# Walking through a minibinder interface on a DUF3800 protein

The target is a DUF3800 domain-containing protein from Euryarchaeota archaeon RBG_13_57_23, possibly just one domain of it. A structure prediction model, not a laboratory experiment, supplies every structure and binding effect described here.

Target sequence: MPLRLISVSRCFVFVDESGDLGFTKHSSRFVTLAAVLTHYPERLERIPHRIRRRRLKKSIKRVGELKFHNSSPAIRKAVLEMLMDLEDSRIASVTVEKAHGVDCQKRQRKWLYPDMAGQLISEVLRLEPNLRELHLVFDHRPFESSLGSIFDEYIRTMIGDECRRMGRIAPDVSVSRLDSLNSRGLQVADFVAGAINRRHESGDPSYYDIIHDGISAEKTMLL

Starting design: GGGDSGDDAENKAQERPDRIRERALIRLKKKQLKKIKKQQRKVKKREKRLGPGGKLSKKQRKKDKKILKKQKRKLFSMKNLYRFILQQIREVRQ

The two are predicted to dock like this:
Amino acid sequence: MPLRLISVSRCFVFVDESGDLGFTKHSSRFVTLAAVLTHYPERLERIPHRIRRRRLKKSIKRVGELKFHNSSPAIRKAVLEMLMDLEDSRIASVTVEKAHGVDCQKRQRKWLYPDMAGQLISEVLRLEPNLRELHLVFDHRPFESSLGSIFDEYIRTMIGDECRRMGRIAPDVSVSRLDSLNSRGLQVADFVAGAINRRHESGDPSYYDIIHDGISAEKTMLL
Amino acid sequence: GGGDSGDDAENKAQERPDRIRERALIRLKKKQLKKIKKQQRKVKKREKRLGPGGKLSKKQRKKDKKILKKQKRKLFSMKNLYRFILQQIREVRQ
Repeated sequence: MPLRLISVSRCFVFVDESGDLGFTKHSSRFVTLAAVLTHYPERLERIPHRIRRRRLKKSIKRVGELKFHNSSPAIRKAVLEMLMDLEDSRIASVTVEKAHGVDCQKRQRKWLYPDMAGQLISEVLRLEPNLRELHLVFDHRPFESSLGSIFDEYIRTMIGDECRRMGRIAPDVSVSRLDSLNSRGLQVADFVAGAINRRHESGDPSYYDIIHDGISAEKTMLL
Repeated sequence: GGGDSGDDAENKAQERPDRIRERALIRLKKKQLKKIKKQQRKVKKREKRLGPGGKLSKKQRKKDKKILKKQKRKLFSMKNLYRFILQQIREVRQ
């Protein structure tokens, strides 16, 4: 019984997007933010390492990292199946449909990603009610140079507010924004985001169906 | 937080992100100002070292001038971010 009173856990959350944040006629209709949650990031990080070692003989050599959009169907399925073989890993997502004909002001566009991330992390907090440490890893590329510091502070403020509303002790939070080339966890999150977004954007559920049982929280919003 | 009142729950949900945005921006503004003040002291200390009465060799002075240039570029970048944060606060409050 005392083990339940001392619930110390660290959760690593790797977040990537699929689709774009634009509102032009050439922009995607959907943007998805996907999180891969794990207590054992080294297990997750083995997936892209193993794929690259086994597949270096193939034409992926131009890209130093694995990405969903540049990968064959076979590689896409392999990454997602390896993820589903990990009992520790869970998926959360937020997808926004950009309403037809809605002109999103520049001011509102800059908050789209932070707002989606806030919704996603609220889902994570509900999935992990007893965390002591929360390690959030985002791809650095969605941010203008000045917005990264604002994003980090927004996320920390949102977590504090959400935990206070829930009546829980806030975990110790680290927020990292990394180049996906240097994070194998972000590379896996890229495939998850791609699978989810492709179901929405193209109506192709074939990759989504592989990960469906691992999705613990999923939200779709209309903008 | 009293965000679950039935008669204005939708309005609180819409306003909640704006309040969080503003609070985060104010926290960041305060943090950035502290960083600017610290960097200003570094620049002033380097300038004093290079000023009259300094006992640096010709080689040491050249190296210190390169460092000072980098420190001033960093300070300029920090001030630009501060101005951007102020602009974001004004936008959120509109």

The 94-residue binder rests two helices against a helical face of the target. In the first, Ile20, Ala24, Leu25 and Leu28 lie along the target stretch from Ser149 to Met158, flanked by charged side chains. The second sets Leu81 and Phe84 near the target's Ser146 and reaches its Lys110 with Gln88 and Glu91.

Each round makes one or two swaps in the parent, the best design so far. Throughout, residues numbered below 100 belong to the binder and those above 100 to the target.

## Round 1: Arg21Leu + Ala24Leu

Arg21 lies against the target's Trp111 and Tyr154 and forms a salt bridge with Asp115, while Ala24 nestles against Glu153, Tyr154 and Thr157. In the prediction, these swaps seem to hurt binding badly, so the parent stays. No reliable placement emerges. Lost charge pairing at 21 or crowding at 24 could be responsible.

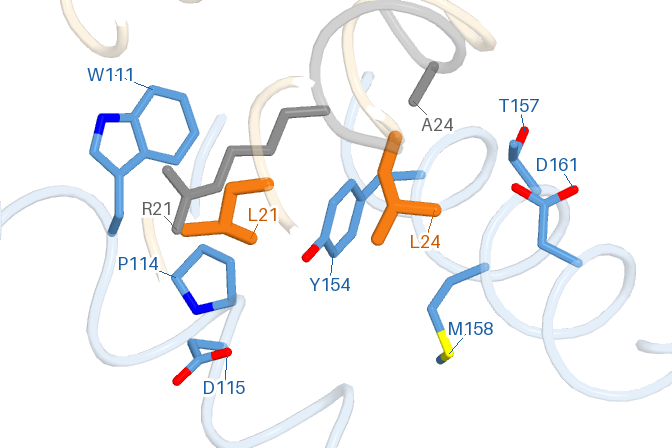
Arg21Leu + Ala24Leu near the target's Trp111, Asp115, Tyr154 and Thr157, with old side chains gray, new ones orange and target residues blue. In every panel, a dashed line is a polar contact in that particular model; the text goes by what most predictions agree on, which may be fewer bonds.

## Round 2: Arg21Lys + Gln71Met

Arg21 again starts between the aromatic rings and Asp115, and Gln71 has no lasting contact with the target. The pair is expected to strengthen the complex, and it becomes the parent. Lys21 keeps both the packing and the salt bridge, while Met71 stays off the interface. The contacts explain neither the gain nor which swap supplies it.

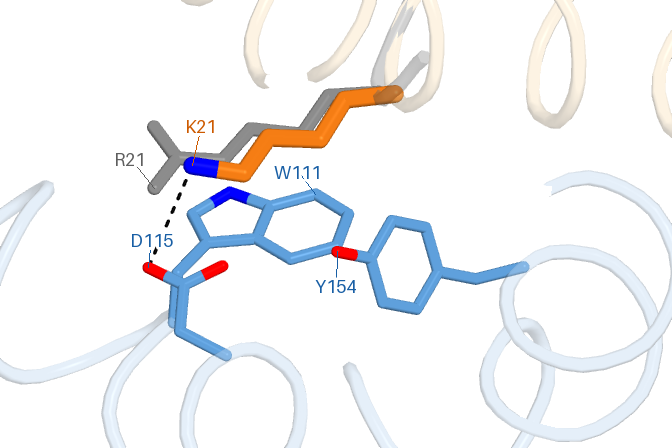
Arg21Lys beside the target's Trp111, Asp115 and Tyr154.

## Round 3: Arg27Glu + Glu91Asn

Arg27 leans on the target's Glu153 and hydrogen-bonds to Thr157. Glu91 pairs with Lys110 and makes a backbone hydrogen bond with Arg107. Against the parent, predicted binding is judged far worse, and the model cannot settle on a pose. Both swaps plausibly spoil the charge match: Glu27 would face another acid, and neutral Asn91 cannot form a salt bridge.

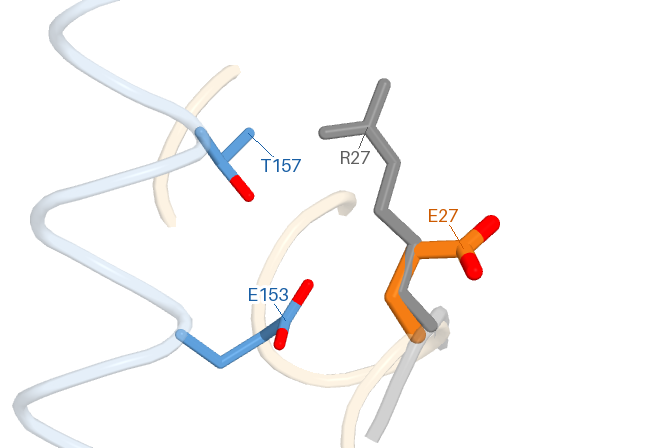
Arg27Glu near the target's Glu153 and Thr157, with the variant overlaid on the parent's pose.

## Round 4: Leu25Arg

Leu25 makes a hydrophobic contact with the target's Ile150. This swap seems to damage modelled binding severely and is dropped. The binder's position becomes uncertain, probably because a charged group is costly to bury against an isoleucine.

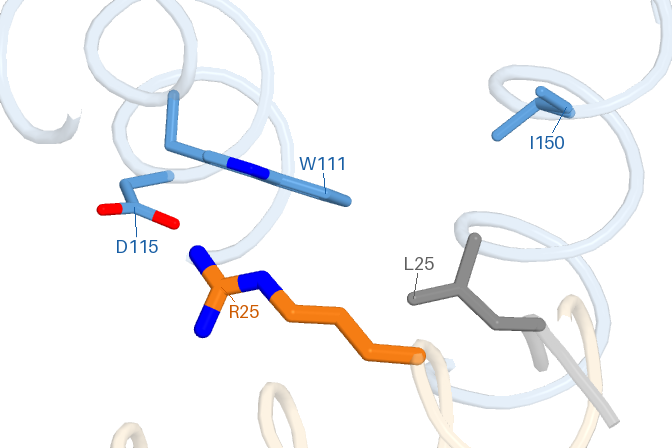
Leu25Arg among the target's Trp111, Asp115 and Ile150.

## Round 5: Arg16Trp + Lys21Leu

Arg16 pairs with the target's Asp161 and Glu162 while lying against the like-charged Arg165. Lys21 holds the bridge to Asp115. These swaps are expected to weaken the complex, so neither is kept. The binder shifts, Trp16 lands against Asp115, and Leu21 retains only the aromatic packing. The added hydrophobic surface apparently cannot repay the lost salt bridges.

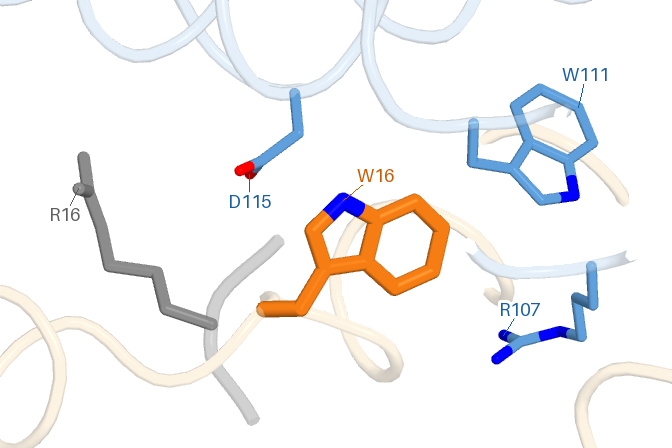
Arg16Trp near the target's Arg107, Trp111 and Asp115, with the old binder overlaid on the new pose.

## Round 6: Leu81Phe

In the current parent, Leu81 only grazes the target's Ser149. The variant's computed binding is judged better, and it takes over as parent. Phe81 rests against both Ser146 and Ser149. Its broad ring probably covers a surface that leucine hardly reaches, and this time the gain belongs to a single swap.

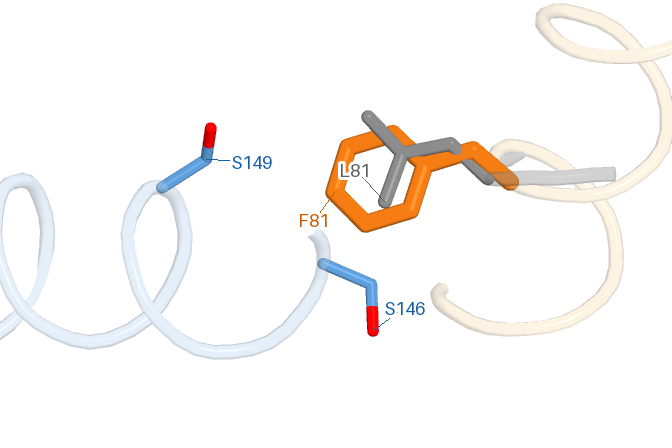
Leu81Phe beside the target's Ser146 and Ser149.

## Round 7: Asp18Ser + Ile20Val

Asp18 forms a salt bridge with the target's Arg107, and Ile20 touches Tyr154, Thr157, Met158 and Asp161. Together the swaps seem to hurt predicted binding greatly, and both are discarded. No trustworthy pose remains to inspect. Serine removes a charge and valine trims a well-surrounded side chain, so either could matter.

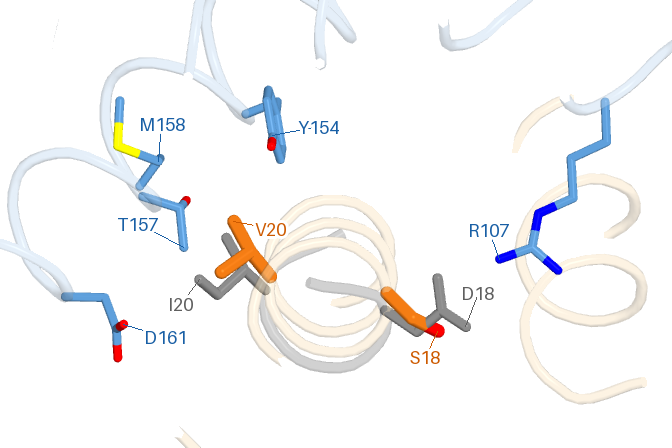
Asp18Ser + Ile20Val near the target's Arg107, Tyr154 and Met158, with the variant overlaid on the parent's pose.

## Round 8: Leu25Gln + Phe84Ile

Leu25 and Phe84 both press on the target's Ile150, and Phe84 also covers Ser146 and Leu147. The pair is expected to weaken the complex sharply, leaving the parent in place. Gln25 and Ile84 merely brush the target. Phe81 and Gln88 now reach Ile150, but seemingly cannot replace the original hydrophobic cover.

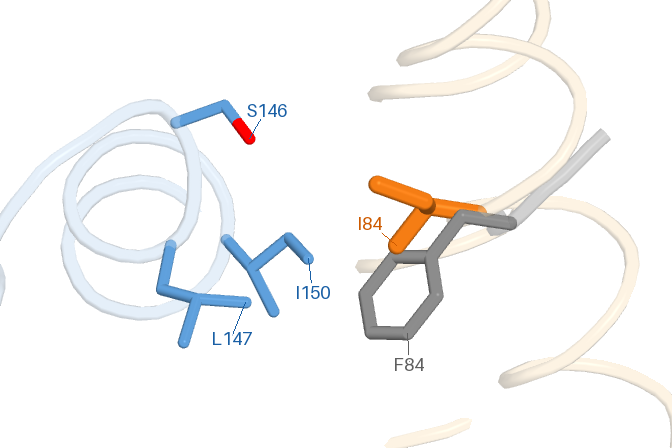
Phe84Ile facing the target's Ser146, Leu147 and Ile150.

## Round 9: Lys31Asn + Phe81Ser

Lys31 lies against the target's Glu153 and pairs with its charge, while Phe81 covers Ser146 and Ser149. Predicted binding comes out far below the parent's. Asn31 hydrogen-bonds to Glu153, and Ser81 to Ser149 and the backbone of Ser146, but the binder shifts and Arg16 loses its salt bridges. New hydrogen bonds may be poor substitutes for a charge pair and a ring.

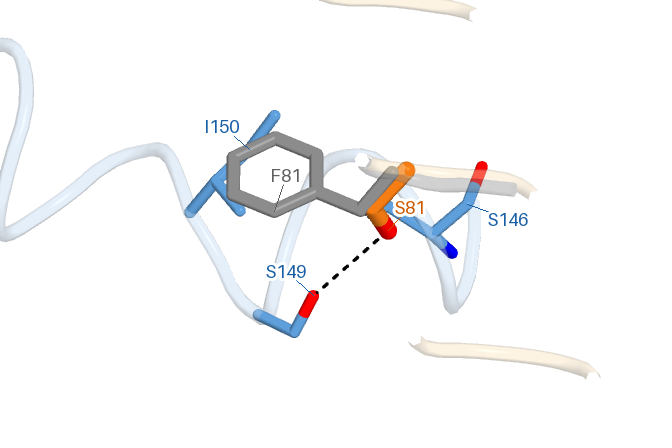
Phe81Ser near the target's Ser146, Ser149 and Ile150, with the old binder overlaid on the new pose.

## Round 10: Lys21Leu + Glu91Gln

Lys21 pairs with the target's Asp115, despite the positive Arg107 nearby, and Glu91 pairs with Lys110. In the model, the swaps seem to hurt binding, so they are set aside. Leu21 still meets Trp111 and Tyr154, but Gln91 has no steady partner and Arg16 loses its bridges too. The missing charge pairs are the likely cost.

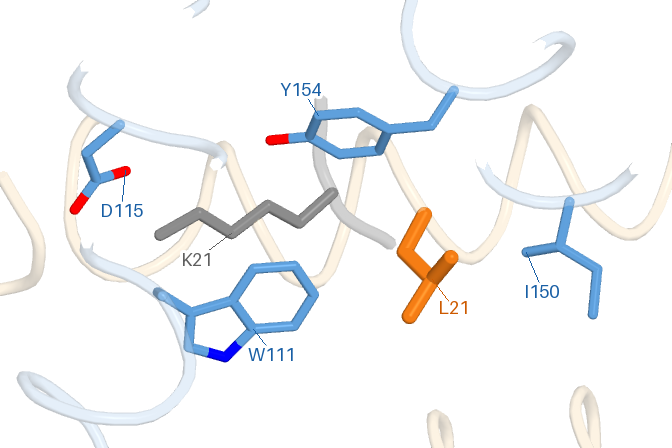
Lys21Leu among the target's Trp111, Asp115, Ile150 and Tyr154.

## Round 11: Ile20Leu + Lys21Met

Ile20 reaches from the target's Tyr154 to Asp161, and Lys21 combines aromatic packing with its salt bridge. This pair is expected to loosen the complex and is not kept. Leu20 no longer touches Asp161. Met21 adds contacts with Pro114 and Ile150 but cannot pair with Asp115, hinting that extra packing does not replace the charge.

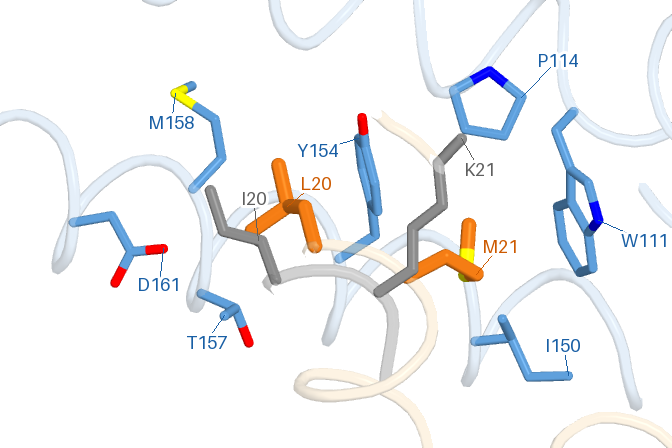
Ile20Leu + Lys21Met near the target's Trp111, Pro114, Tyr154 and Asp161.

## Round 12: Lys21Gln + Arg27Lys

Lys21 bridges to the target's Asp115, while Arg27 touches Glu153 and hydrogen-bonds to Thr157. The variant's modelled binding is judged far worse than the parent's. Gln21 offers Asp115 only a neutral hydrogen bond, Lys27 loses the link to Thr157, and Arg16's bridges disappear. Even these mild-looking swaps may give up too much polar grip.

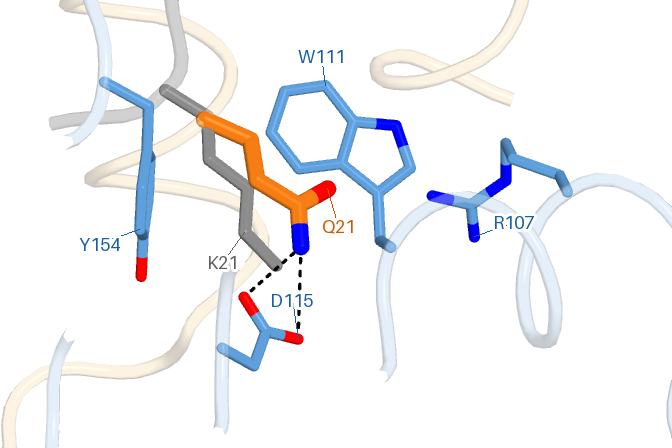
Lys21Gln among the target's Arg107, Trp111, Asp115 and Tyr154.

## Round 13: Ile20Thr + Leu25Asn

Ile20 sits against the target's Tyr154, Thr157, Met158 and Asp161, and Leu25 against Ile150. The swaps seem to cut predicted binding steeply, and the parent stands. Thr20 keeps most of its neighbours and hydrogen-bonds to Asp161, but Asn25 only skims Trp111 and Ile150. Arg16 and Asp18 also lose salt bridges. Smaller, polar side chains probably suit these hydrophobic patches poorly.

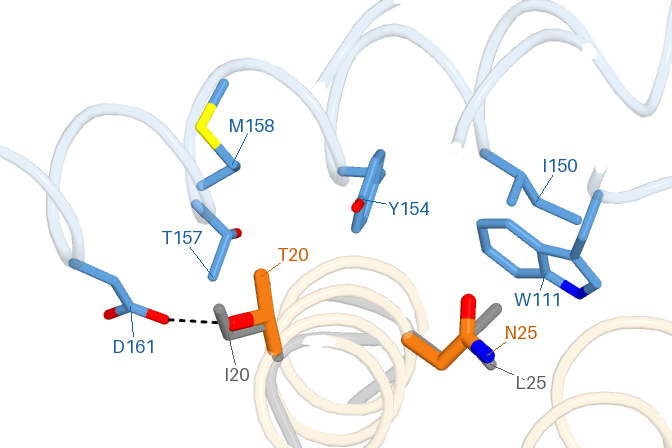
Ile20Thr + Leu25Asn near the target's Trp111, Ile150, Tyr154 and Asp161.

## Round 14: Lys21Phe

Lys21 runs past the target's Trp111 and Tyr154 to reach Asp115. The swap is expected to weaken the complex greatly and is dropped. Phe21 touches both rings and Ile150, but the salt bridge is gone. This lone swap is the cleanest sign that the position needs a positive charge, although the ring's bulk may also contribute.

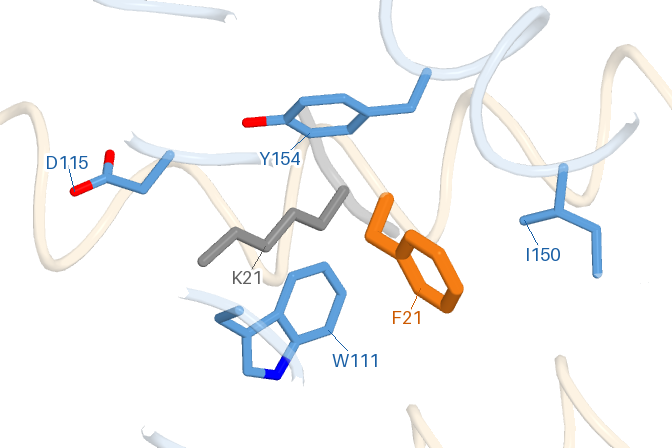
Lys21Phe among the target's Trp111, Asp115, Ile150 and Tyr154.

## Round 15: Pro17Arg + Arg23Thr

Pro17 has no persistent target contact. Arg23 touches the target's Thr157 and pairs with Asp161, but lies near the positive Arg164. Computed binding is judged better, making this variant the parent. Arg17 lightly brushes Asp115, Gln119 and Tyr154, while Thr23 keeps only the Thr157 contact. Relief from repulsion may outweigh the lost bridge, or removing proline may steady the helix. This round cannot separate the two.

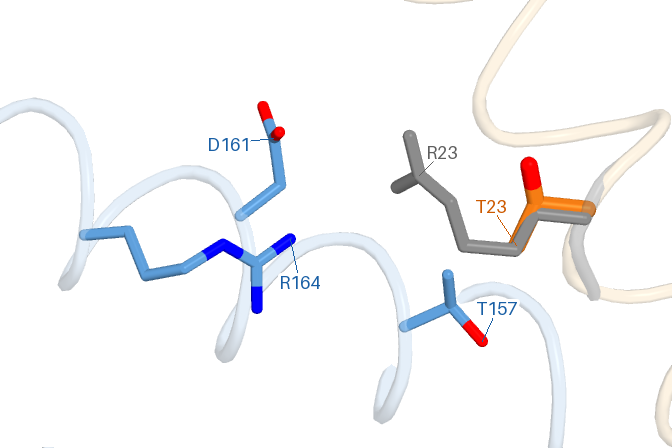
Arg23Thr near the target's Thr157, Asp161 and Arg164.

## Round 16: Phe81Asn + Val92Tyr

Phe81 covers the target's Ser146 and Ser149, while Val92 scarcely reaches Arg107 and Trp111. The pair seems to hurt modelled binding and is not carried forward. Asn81 hydrogen-bonds to Ser146. Tyr92 lies against Arg107 with a backbone hydrogen bond, but Asp18 loses its bridge to that arginine. Giving up this bridge and the ring at 81 may outweigh the additions.

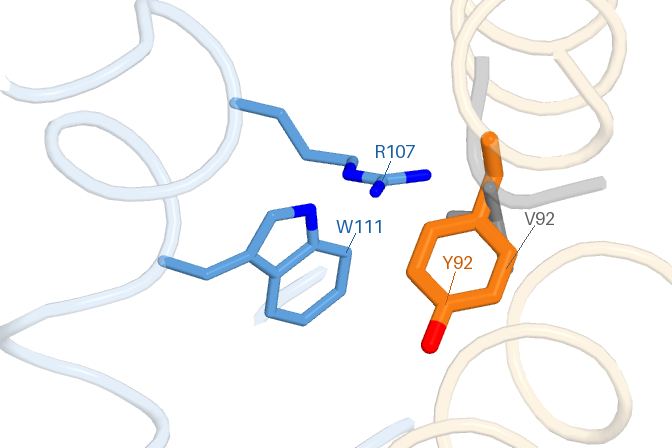
Val92Tyr beside the target's Arg107 and Trp111.

## Round 17: Ala24Trp

Ala24 points its methyl group at the target's Glu153, Tyr154 and Thr157. The swap is expected to weaken the complex drastically, so the parent stays. The model finds no dependable pose. The helices probably approach too closely here to leave room for tryptophan.

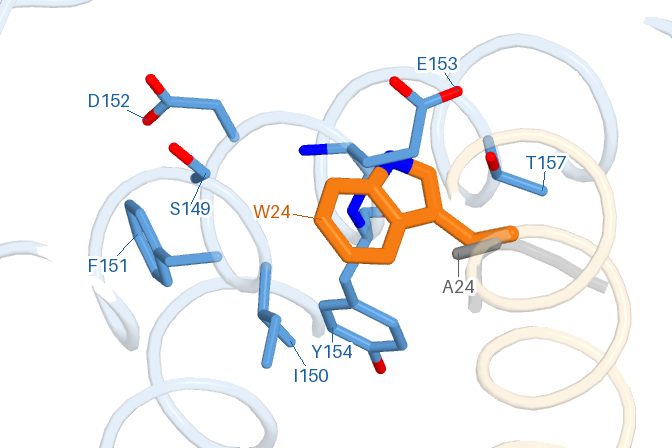
Ala24Trp near the target's Ile150, Glu153, Tyr154 and Thr157, with the variant overlaid on the parent's pose.

## Round 18: Ala24Met + Glu91Asp

Ala24 occupies that same spot, and Glu91 pairs with the target's Lys110. Predicted binding is judged far worse than the parent's. Met24 keeps alanine's neighbours, but Thr23 loses touch with Thr157. The shorter Asp91 contacts Arg107 instead of Lys110, and Asp18's bridge disappears. Crowding at 24 and lost reach at 91 are both plausible causes.

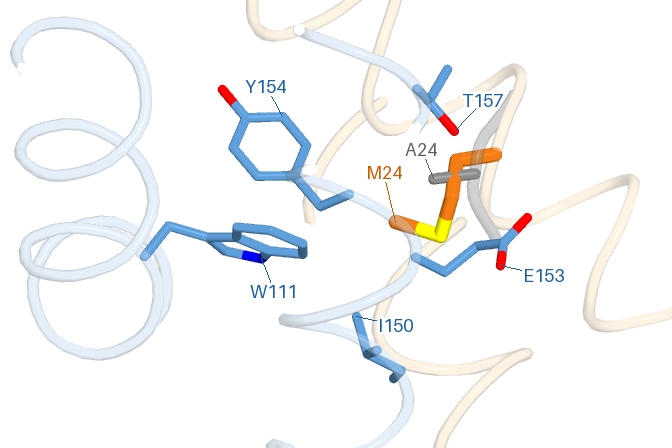
Ala24Met among the target's Ile150, Glu153, Tyr154 and Thr157.

## The final design

The best design comes from round 15 and carries Pro17Arg + Arg21Lys + Arg23Thr + Gln71Met + Leu81Phe. Its predicted binding is far better than the starting design's, and its interface is modelled with confidence.

Final sequence: GGGDSGDDAENKAQERRDRIKETALIRLKKKQLKKIKKQQRKVKKREKRLGPGGKLSKKQRKKDKKILKKMKRKLFSMKNFYRFILQQIREVRQ

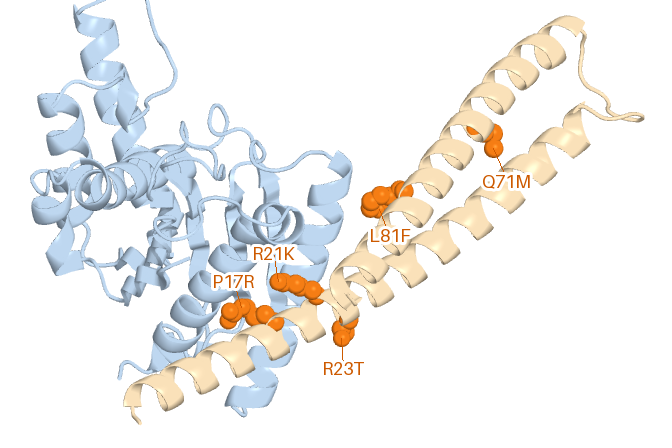
The whole final complex, with the target pale blue, the binder pale orange and side chains that differ from the start as orange spheres.

## What this target wants

The predictions favor a hydrophobic centre on the target's Ile150 and Tyr154, supplied by Ile20, Leu25, Leu28 and Phe84, with alanine at 24 where space appears tight. They also favor phenylalanine at 81, over Ser146 and Ser149. Single swaps support the choices at 24, 25 and 81. The evidence for 20 and 84 comes from pairs, and Leu28 is never varied.

Around that centre, the predictions favor matched charges, most clearly a long, positive side chain at 21 that passes Trp111 and Tyr154 to reach Asp115. Paired swaps also support Asp18 for Arg107, Glu91 for Lys110, and Arg27 and Lys31 beside Glu153. Not every salt bridge appears essential, since the one at 23, close to the target's Arg164, is given up in an improved design.

The changes to avoid, on these predictions, are bulk at 24, polar or charged groups at 25, small polar residues at 81 and neutral residues at 21, even when they add contacts.